Target, a winged helix-turn-helix transcriptional regulator from a Clostridiaceae bacterium: MNYKDIVIRFGKLHILRRIVHQKLTMDYPLHPGQLHLLEFISKNEGCTQAQAAKHLMITPASVALSTKRMEKSQLIEKKTDPNNLRCNKLYITEKGKKLSETLRKTFDEFDRGMFKGFEESELITLTNYLDRLIDNITDKYVLDAKNADLLSMVALRKKIETERKKESLND

Starting binder, an 80-residue minibinder: GSDEQLKVMHAYKALEDAEDKVSQLRDDAIVAAEKAEKSGDKKALKKARKLVKQYEKDLEAIRKAMAALLKLLFKLGKDQ

Modelled complex:
Amino acid sequence: MNYKDIVIRFGKLHILRRIVHQKLTMDYPLHPGQLHLLEFISKNEGCTQAQAAKHLMITPASVALSTKRMEKSQLIEKKTDPNNLRCNKLYITEKGKKLSETLRKTFDEFDRGMFKGFEESELITLTNYLDRLIDNITDKYVLDAKNADLLSMVALRKKIETERKKESLND
Amino acid sequence: GSDEQLKVMHAYKALEDAEDKVSQLRDDAIVAAEKAEKSGDKKALKKARKLVKQYEKDLEAIRKAMAALLKLLFKLGKDQ
Repeated sequence: MNYKDIVIRFGKLHILRRIVHQKLTMDYPLHPGQLHLLEFISKNEGCTQAQAAKHLMITPASVALSTKRMEKSQLIEKKTDPNNLRCNKLYITEKGKKLSETLRKTFDEFDRGMFKGFEESELITLTNYLDRLIDNITDKYVLDAKNADLLSMVALRKKIETERKKESLND
Repeated sequence: GSDEQLKVMHAYKALEDAEDKVSQLRDDAIVAAEKAEKSGDKKALKKARKLVKQYEKDLEAIRKAMAALLKLLFKLGKDQ
């Protein structure tokens, strides 16, 4: 078995997981990517759209439209600070909290189902192999990603893309 | 073979990137349409709404191509 066969399987897993998440949210007024935004608001009530956009590394226009949809669906509330009319503060509703918990549980159940039939020893071995692959990448390309969470990895990717745009403009 | 599957997978990932970029452009156009409607700028509103429709059509086409590439990727994996 060649390493290319393994890389293909990573791609297939990514594609399938994305498709299942889209299917699982089909009947809800949320796109799969919007669950992170709803969860951020739930954990950070009183946050602004700008804070959410910065934290989640998504554009201000996308946050504005997503929160507008969430407000129309009664998942969040917006409150304007009377001392700063540019500052719309975001609060989750009881309906929004229940939806985020339901979707998170649903996504977790799918993830757990991917490991159906695995023994605990197999999960430990798989974890060790995945960690070795991560170490090979981080040792060569990223010094501090060994303990990084997903948001730290997204921030690194965005920094790299910004540097590429600067180099493209200088050509 | 593995090389064919990699090519299809790379094409699928390129379409994912295009989907993300076109989604951002559509969102920008939607916000621009809302601003033009509030300001009463009828020319800007017509332009922005035309862009929204164009981007929504582009997204539909991208997603159809992604579905076709997905079917090919898994077919190639079984014929290996």

The site was mostly helical, with one patch running from the target's Lys4 to Ile19 and another from Thr59 to Lys68. The binder's first helix spanned both, while its second met the target around Lys12, Ile15 and Leu16. All structures and effects on binding described here were predicted by a model, not measured.

## Design 1: positions 2 and 73

Serine 2 to lysine was paired with leucine 73 to methionine. Ser2 had hydrogen-bonded to the target's Asp5, and Leu73 had rested against its Lys12. The ranking was essentially unchanged, so the starting binder remained the working design. Lys2 formed a salt bridge with Asp5 and Met73 reached Ile15, but contacts lost by the binder's Gln24 and Phe74 may have offset these gains.

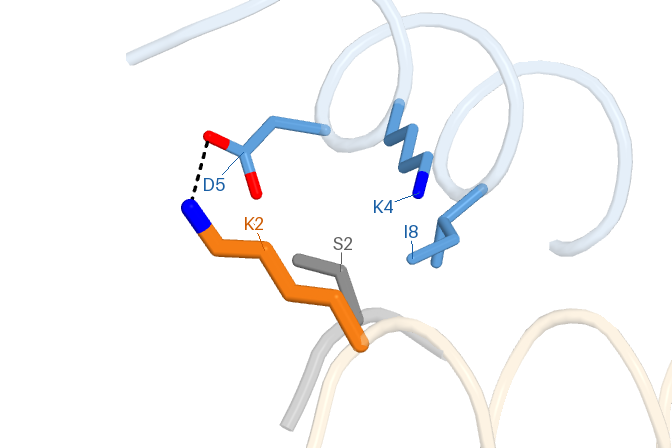
Serine 2 to lysine near the target's Lys4, Asp5 and Ile8, with the old side chain gray, the new one orange and target residues blue. The close-ups each come from a single predicted structure, whose polar contacts are dashed; the description keeps to bonds found in a majority of the models.

## Design 2: positions 6, 16 and 26

The substitutions were leucine 6 to phenylalanine, glutamate 16 to threonine and arginine 26 to lysine. Leu6 had packed against the target's Lys4 and Ile8, Glu16 had bonded to His14 and Arg18, and Arg26 had no stable partner. This design ranked worse. It could not be placed reliably, though threonine's inability to form a salt bridge with Arg18 was one plausible cause.

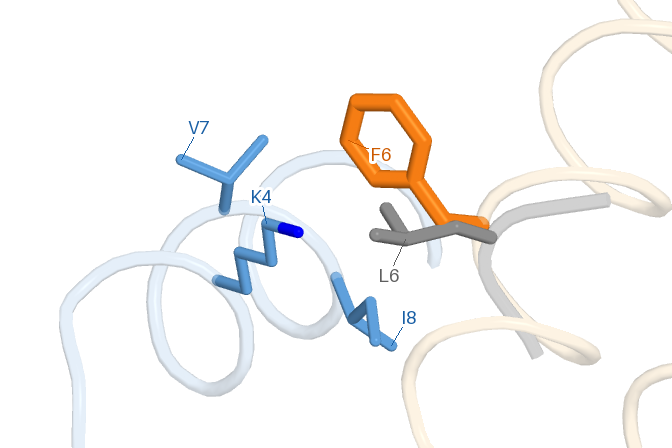
Leucine 6 to phenylalanine beside the target's Lys4, Val7 and Ile8.

## Design 3: positions 3, 24 and 70

Aspartate 3 to proline came with glutamine 24 to leucine and leucine 70 to tyrosine. On the target, Asp3 had paired with Lys4, Gln24 had hydrogen-bonded to Thr59 and Ser62, and Leu70 had touched Ile15. The result ranked far worse, and its position was uncertain. Losing the polar groups at 3 and 24 may have mattered.

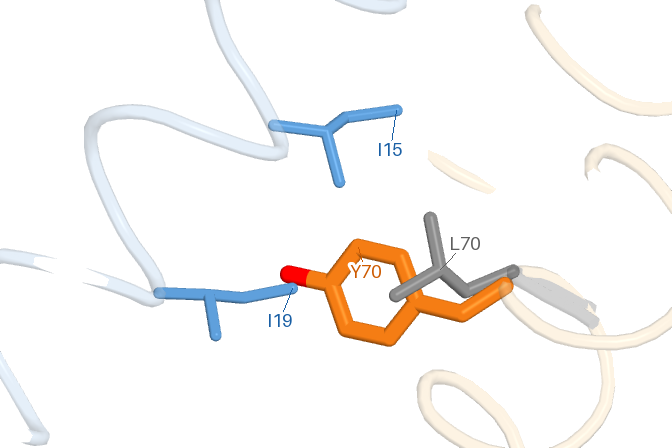
Leucine 70 to tyrosine, overlaid on the earlier pose, with the target's Ile15 and Ile19.

## Design 4: positions 19, 24 and 26

Next came glutamate 19 to arginine, glutamine 24 to isoleucine and arginine 26 to phenylalanine. Glu19 had formed a salt bridge with the target's Arg18, Gln24 had bonded to Thr59 and Ser62, and Arg26 had no steady contact. The combination ranked worse and gave no trustworthy complex. Arg19 might have repelled Arg18, and isoleucine offered no side-chain hydrogen bonds.

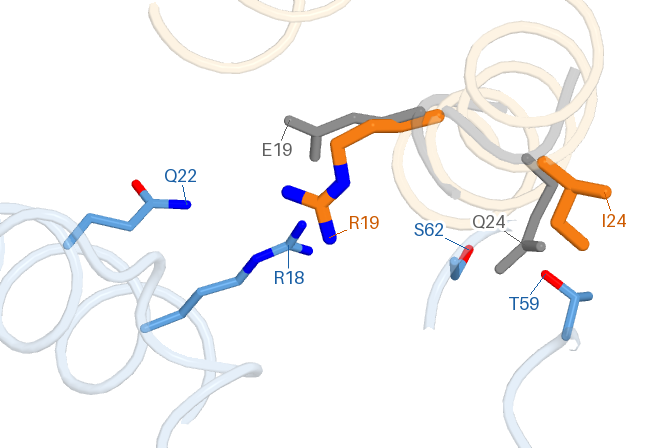
Glutamine 24 to isoleucine and glutamate 19 to arginine, overlaid on the earlier pose, with the target's Arg18, Gln22, Thr59 and Ser62.

## Design 5: positions 5, 6 and 34

This design combined glutamine 5 to tryptophan, leucine 6 to tyrosine and glutamate 34 to tyrosine. Gln5 had contacted the target's Ile8 and Lys12, Leu6 its Lys4 and Ile8, and Glu34 its Lys68. It ranked far worse, with no dependable placement. The rings may have crowded Ile8, and Tyr34 lacked the charge to pair with Lys68.

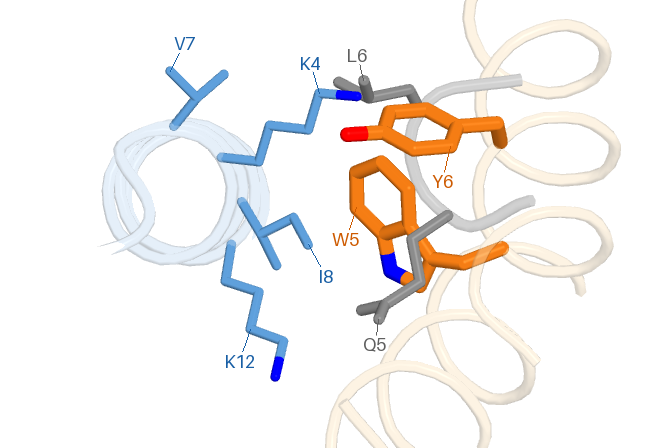
Leucine 6 to tyrosine and glutamine 5 to tryptophan near the target's Lys4, Val7, Ile8 and Lys12.

## Design 6: positions 13 and 24

Lysine 13 to isoleucine accompanied glutamine 24 to asparagine. Lys13 had no stable partner, whereas Gln24 had hydrogen-bonded to the target's Thr59 and Ser62. The pair ranked better and became the working design. Asn24 only leaned against Thr59, Ile13 made no steady contact, and the binder's Glu16 gained packing against His14. The contacts did not clearly explain the gain.

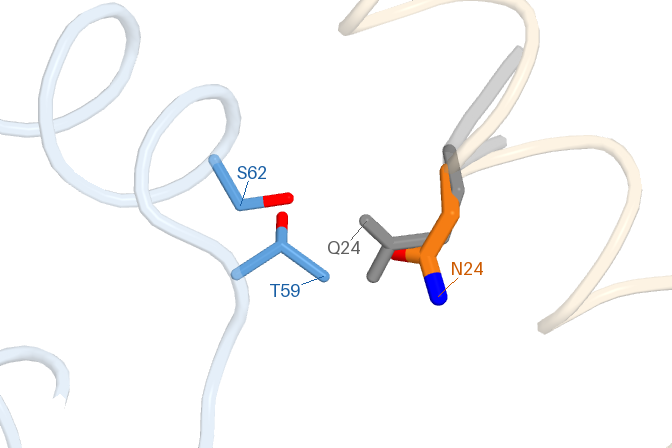
Glutamine 24 to asparagine beside the target's Thr59 and Ser62.

## Design 7: positions 6, 28 and 30

The substitutions were leucine 6 to isoleucine, aspartate 28 to methionine and isoleucine 30 to tryptophan. Leu6 had met the target's Lys4 and Ile8, Asp28 had grazed Ala61, and Ile30 had packed against Leu65. The design ranked worse. Ile6 and Met28 kept those contacts and Trp30 also reached Lys68, but the binder's Val31 lost Leu65 and its Asp20 lost a salt bridge with Arg18. The bulky tryptophan may have shifted the helix.

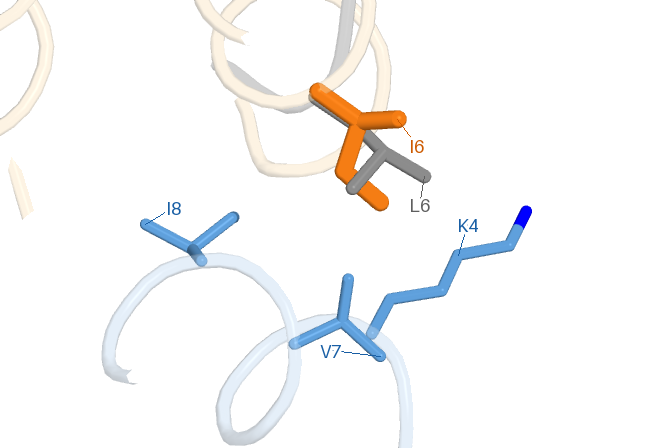
Leucine 6 to isoleucine against the target's Lys4, Val7 and Ile8.

## Design 8: positions 6, 73 and 77

Leucine 6 to glutamate joined leucine 73 to aspartate and glycine 77 to alanine. Leu6 had packed against the target's Lys4 and Ile8, Leu73 had lain along Lys12, and Gly77 had brushed it. These changes ranked worse. Glu6 retained only Ile8, while Asp73 and Ala77 scarcely reached Lys12. Neither acid formed a salt bridge, suggesting that these lysines served better as packing surfaces here.

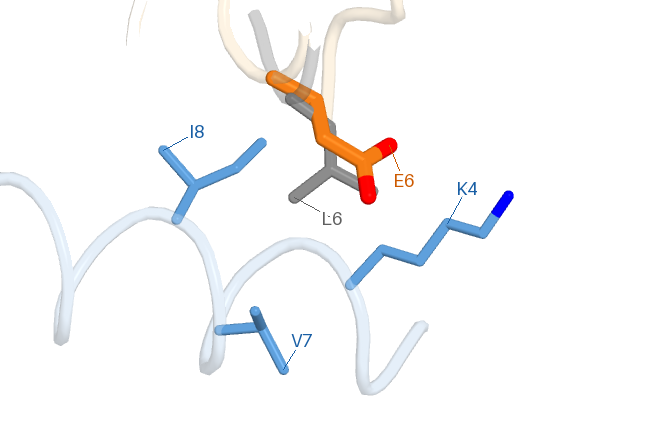
Leucine 6 to glutamate near the target's Lys4, Val7 and Ile8.

## Design 9: positions 9, 28 and 73

Methionine 9 to threonine came with aspartate 28 to glutamate and leucine 73 to isoleucine. Met9 had covered the target's Val7, Ile8 and Gly11, Asp28 had grazed Ala61, and Leu73 had touched Lys12. Ranking better, this became the working design. Thr9 kept only Gly11, while Glu28 and Ile73 held the old contacts. The binder's Ile13 now met His14, and its Asp17 no longer sat near the like-charged Glu161, although Glu19 lost Arg18. The smaller threonine may have let the helix settle differently.

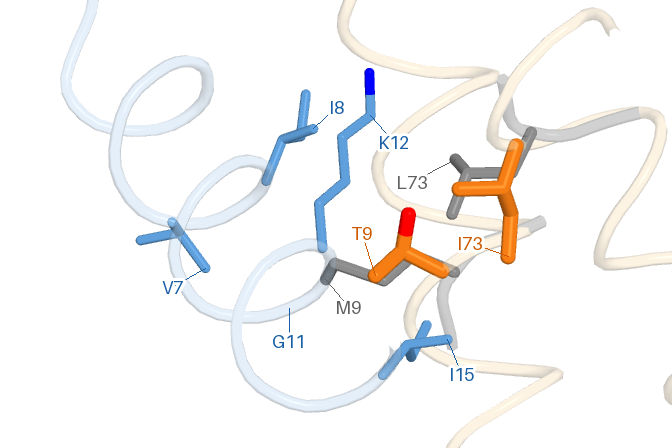
Methionine 9 to threonine and leucine 73 to isoleucine with the target's Val7, Ile8, Gly11, Lys12 and Ile15.

## Design 10: positions 73 and 74

Isoleucine 73 to alanine was paired with phenylalanine 74 to tyrosine. Both old residues had packed against the target's Lys12, and Phe74 also against Ile15 and Leu16. This design ranked worse. Neither replacement held a stable contact, probably because alanine was too short or tyrosine's hydroxyl suited the nonpolar patch poorly.

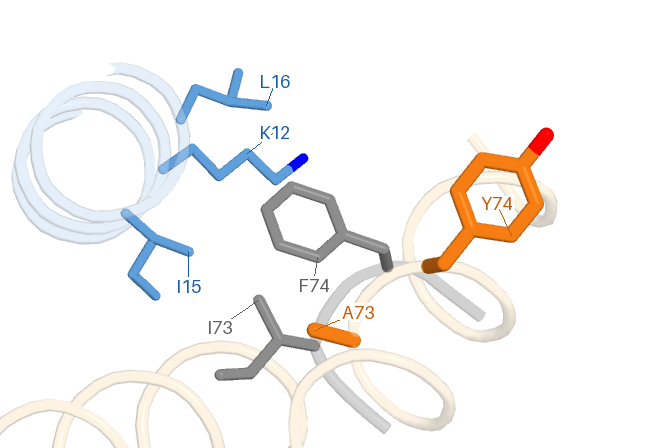
Phenylalanine 74 to tyrosine and isoleucine 73 to alanine near the target's Lys12, Ile15 and Leu16.

## Design 11: positions 16 and 73

Glutamate 16 to aspartate and isoleucine 73 to valine each shortened a side chain. Glu16 had bonded to the target's His14 and Arg18, and Ile73 had touched Lys12. Together they ranked worse. Val73 still met Lys12 and Asp16 still paired with Arg18, but the His14 hydrogen bond disappeared, suggesting that length mattered as well as charge.

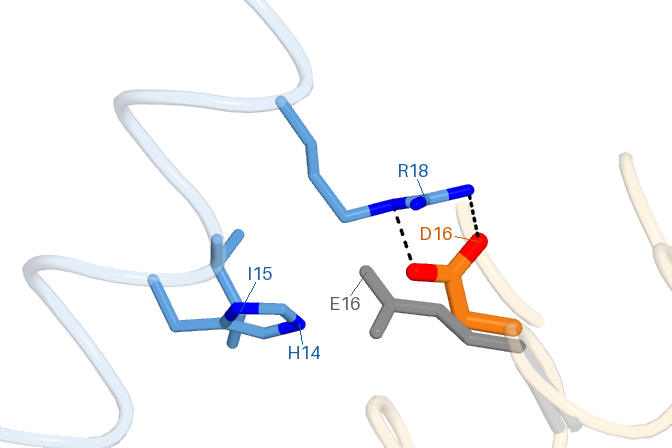
Glutamate 16 to aspartate beside the target's His14, Ile15 and Arg18.

## Design 12: positions 16 and 27

Here glutamate 16 to tyrosine met aspartate 27 to histidine. Glu16 had engaged the target's His14 and Arg18, while Asp27 had hydrogen-bonded to Ser62 and touched Ala61 and Leu65. The outcome ranked far worse, without a reliable structure. Swapping acids for rings may have disrupted both patches.

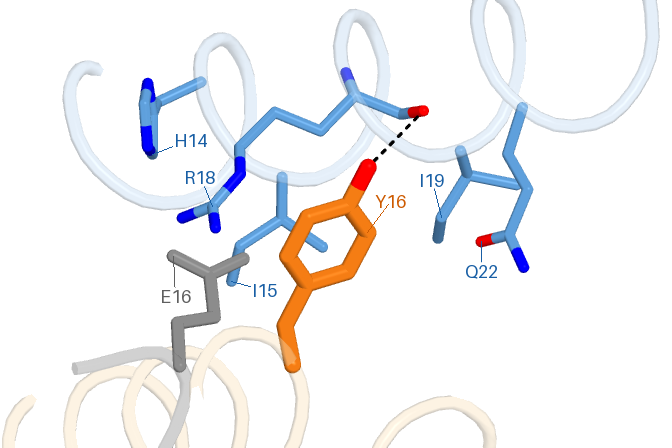
Glutamate 16 to tyrosine with the target's His14, Ile15, Arg18, Ile19 and Gln22.

## Design 13: positions 16, 27 and 74

The substitutions were glutamate 16 to arginine, aspartate 27 to glutamate and phenylalanine 74 to leucine. Glu16 had held the target's His14 and Arg18, Asp27 had bonded to Ser62, and Phe74 had covered Lys12, Ile15 and Leu16. The design ranked far worse and could not be positioned with confidence. Reversing the charge facing Arg18 was a likely contributor.

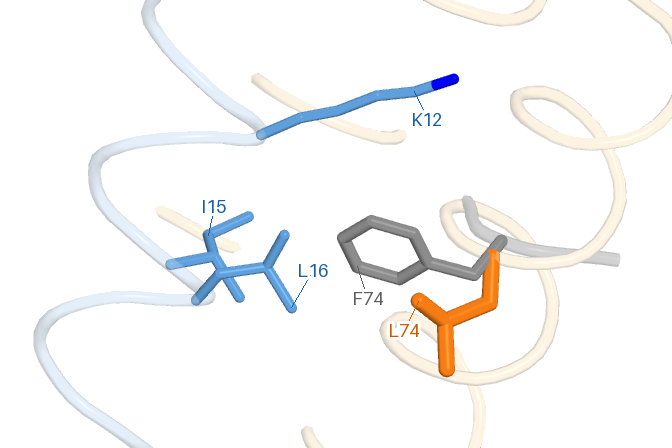
Phenylalanine 74 to leucine, overlaid on the earlier pose, with the target's Lys12, Ile15 and Leu16.

## Design 14: positions 2, 70 and 76

Serine 2 to threonine came with leucine 70 to tyrosine and leucine 76 to proline. Ser2 had hydrogen-bonded to the target's Asp5, Leu70 now lay against Ile19, and Leu76, in a loop, had no steady partner. This set ranked better and became the working design. Thr2 kept the bond and added packing against Lys4, Tyr70 stayed on Ile19, and Pro76 made no stable contact. The added packing and the binder's restored Glu19 salt bridge to Arg18 may both have helped.

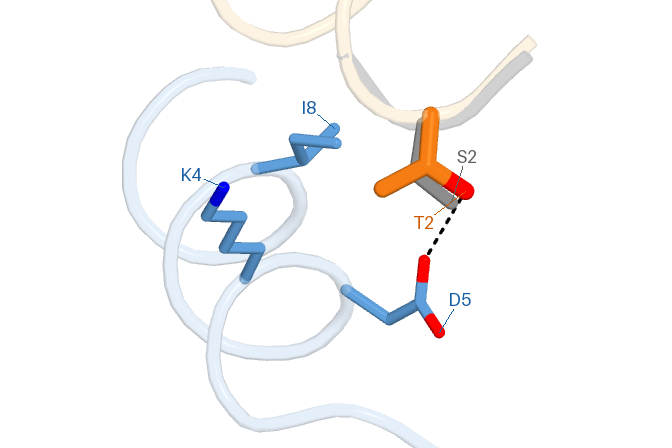
Serine 2 to threonine near the target's Lys4, Asp5 and Ile8.

## Design 15: positions 16 and 30

Glutamate 16 to arginine was combined with isoleucine 30 to tryptophan. Glu16 had bonded to the target's His14 and Arg18, and Ile30 had touched Leu65. The pair ranked far worse. Arg16 kept a hydrogen bond to His14 but put its positive charge beside Arg18, probably causing repulsion. Trp30 reached Leu65 and Lys68, and the binder's Val31 again lost Leu65.

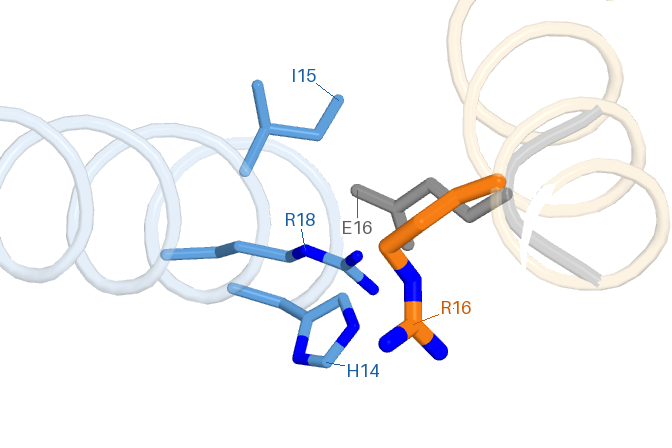
Glutamate 16 to arginine beside the target's His14, Ile15 and Arg18.

## What the target wants

Design 14 was the best overall. It carried the substitutions from designs 6, 9 and 14, ranked far better than the start and had a confidently predicted interface.

Final binder: GTDEQLKVTHAYIALEDAEDKVSNLRDEAIVAAEKAEKSGDKKALKKARKLVKQYEKDLEAIRKAMAALYKLIFKPGKDQ

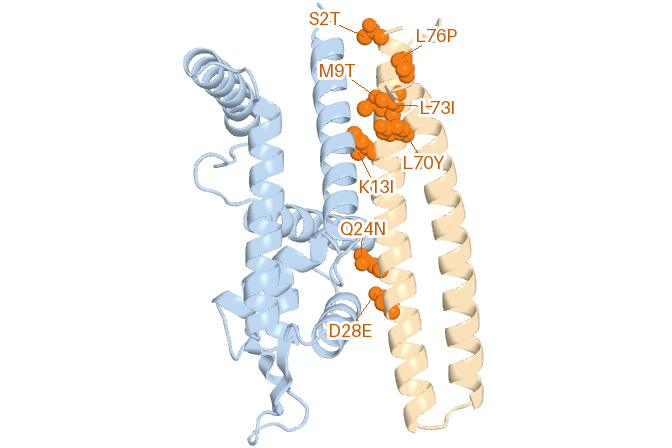
The final complex, with the target pale blue, the binder pale orange and side chains that differ from the start as orange spheres.

Because substitutions always came in groups, individual preferences remained inferences. The predictions favored acids facing the target's positive charges: Asp3 at Lys4, Glu34 at Lys68, and Glu16, Glu19 and Asp20 around Arg18. Glu16 also reached His14, and every design that replaced it ranked worse. Small polar residues suited Asp5, met by Thr2, and Ser62, met by Asn24 and Asp27.

Packing favored Leu6 against the target's Ile8, a compact Thr9 over Gly11, Tyr12 and Ile13 at Ile15, Tyr70 at Ile19, Ile73 and Phe74 around Lys12, and Ile30 and Val31 on Leu65. The predictions argued against positive charge near Arg18, rings at binder positions 6 and 30, nonpolar residues at 24, short side chains at 73 and replacing Phe74.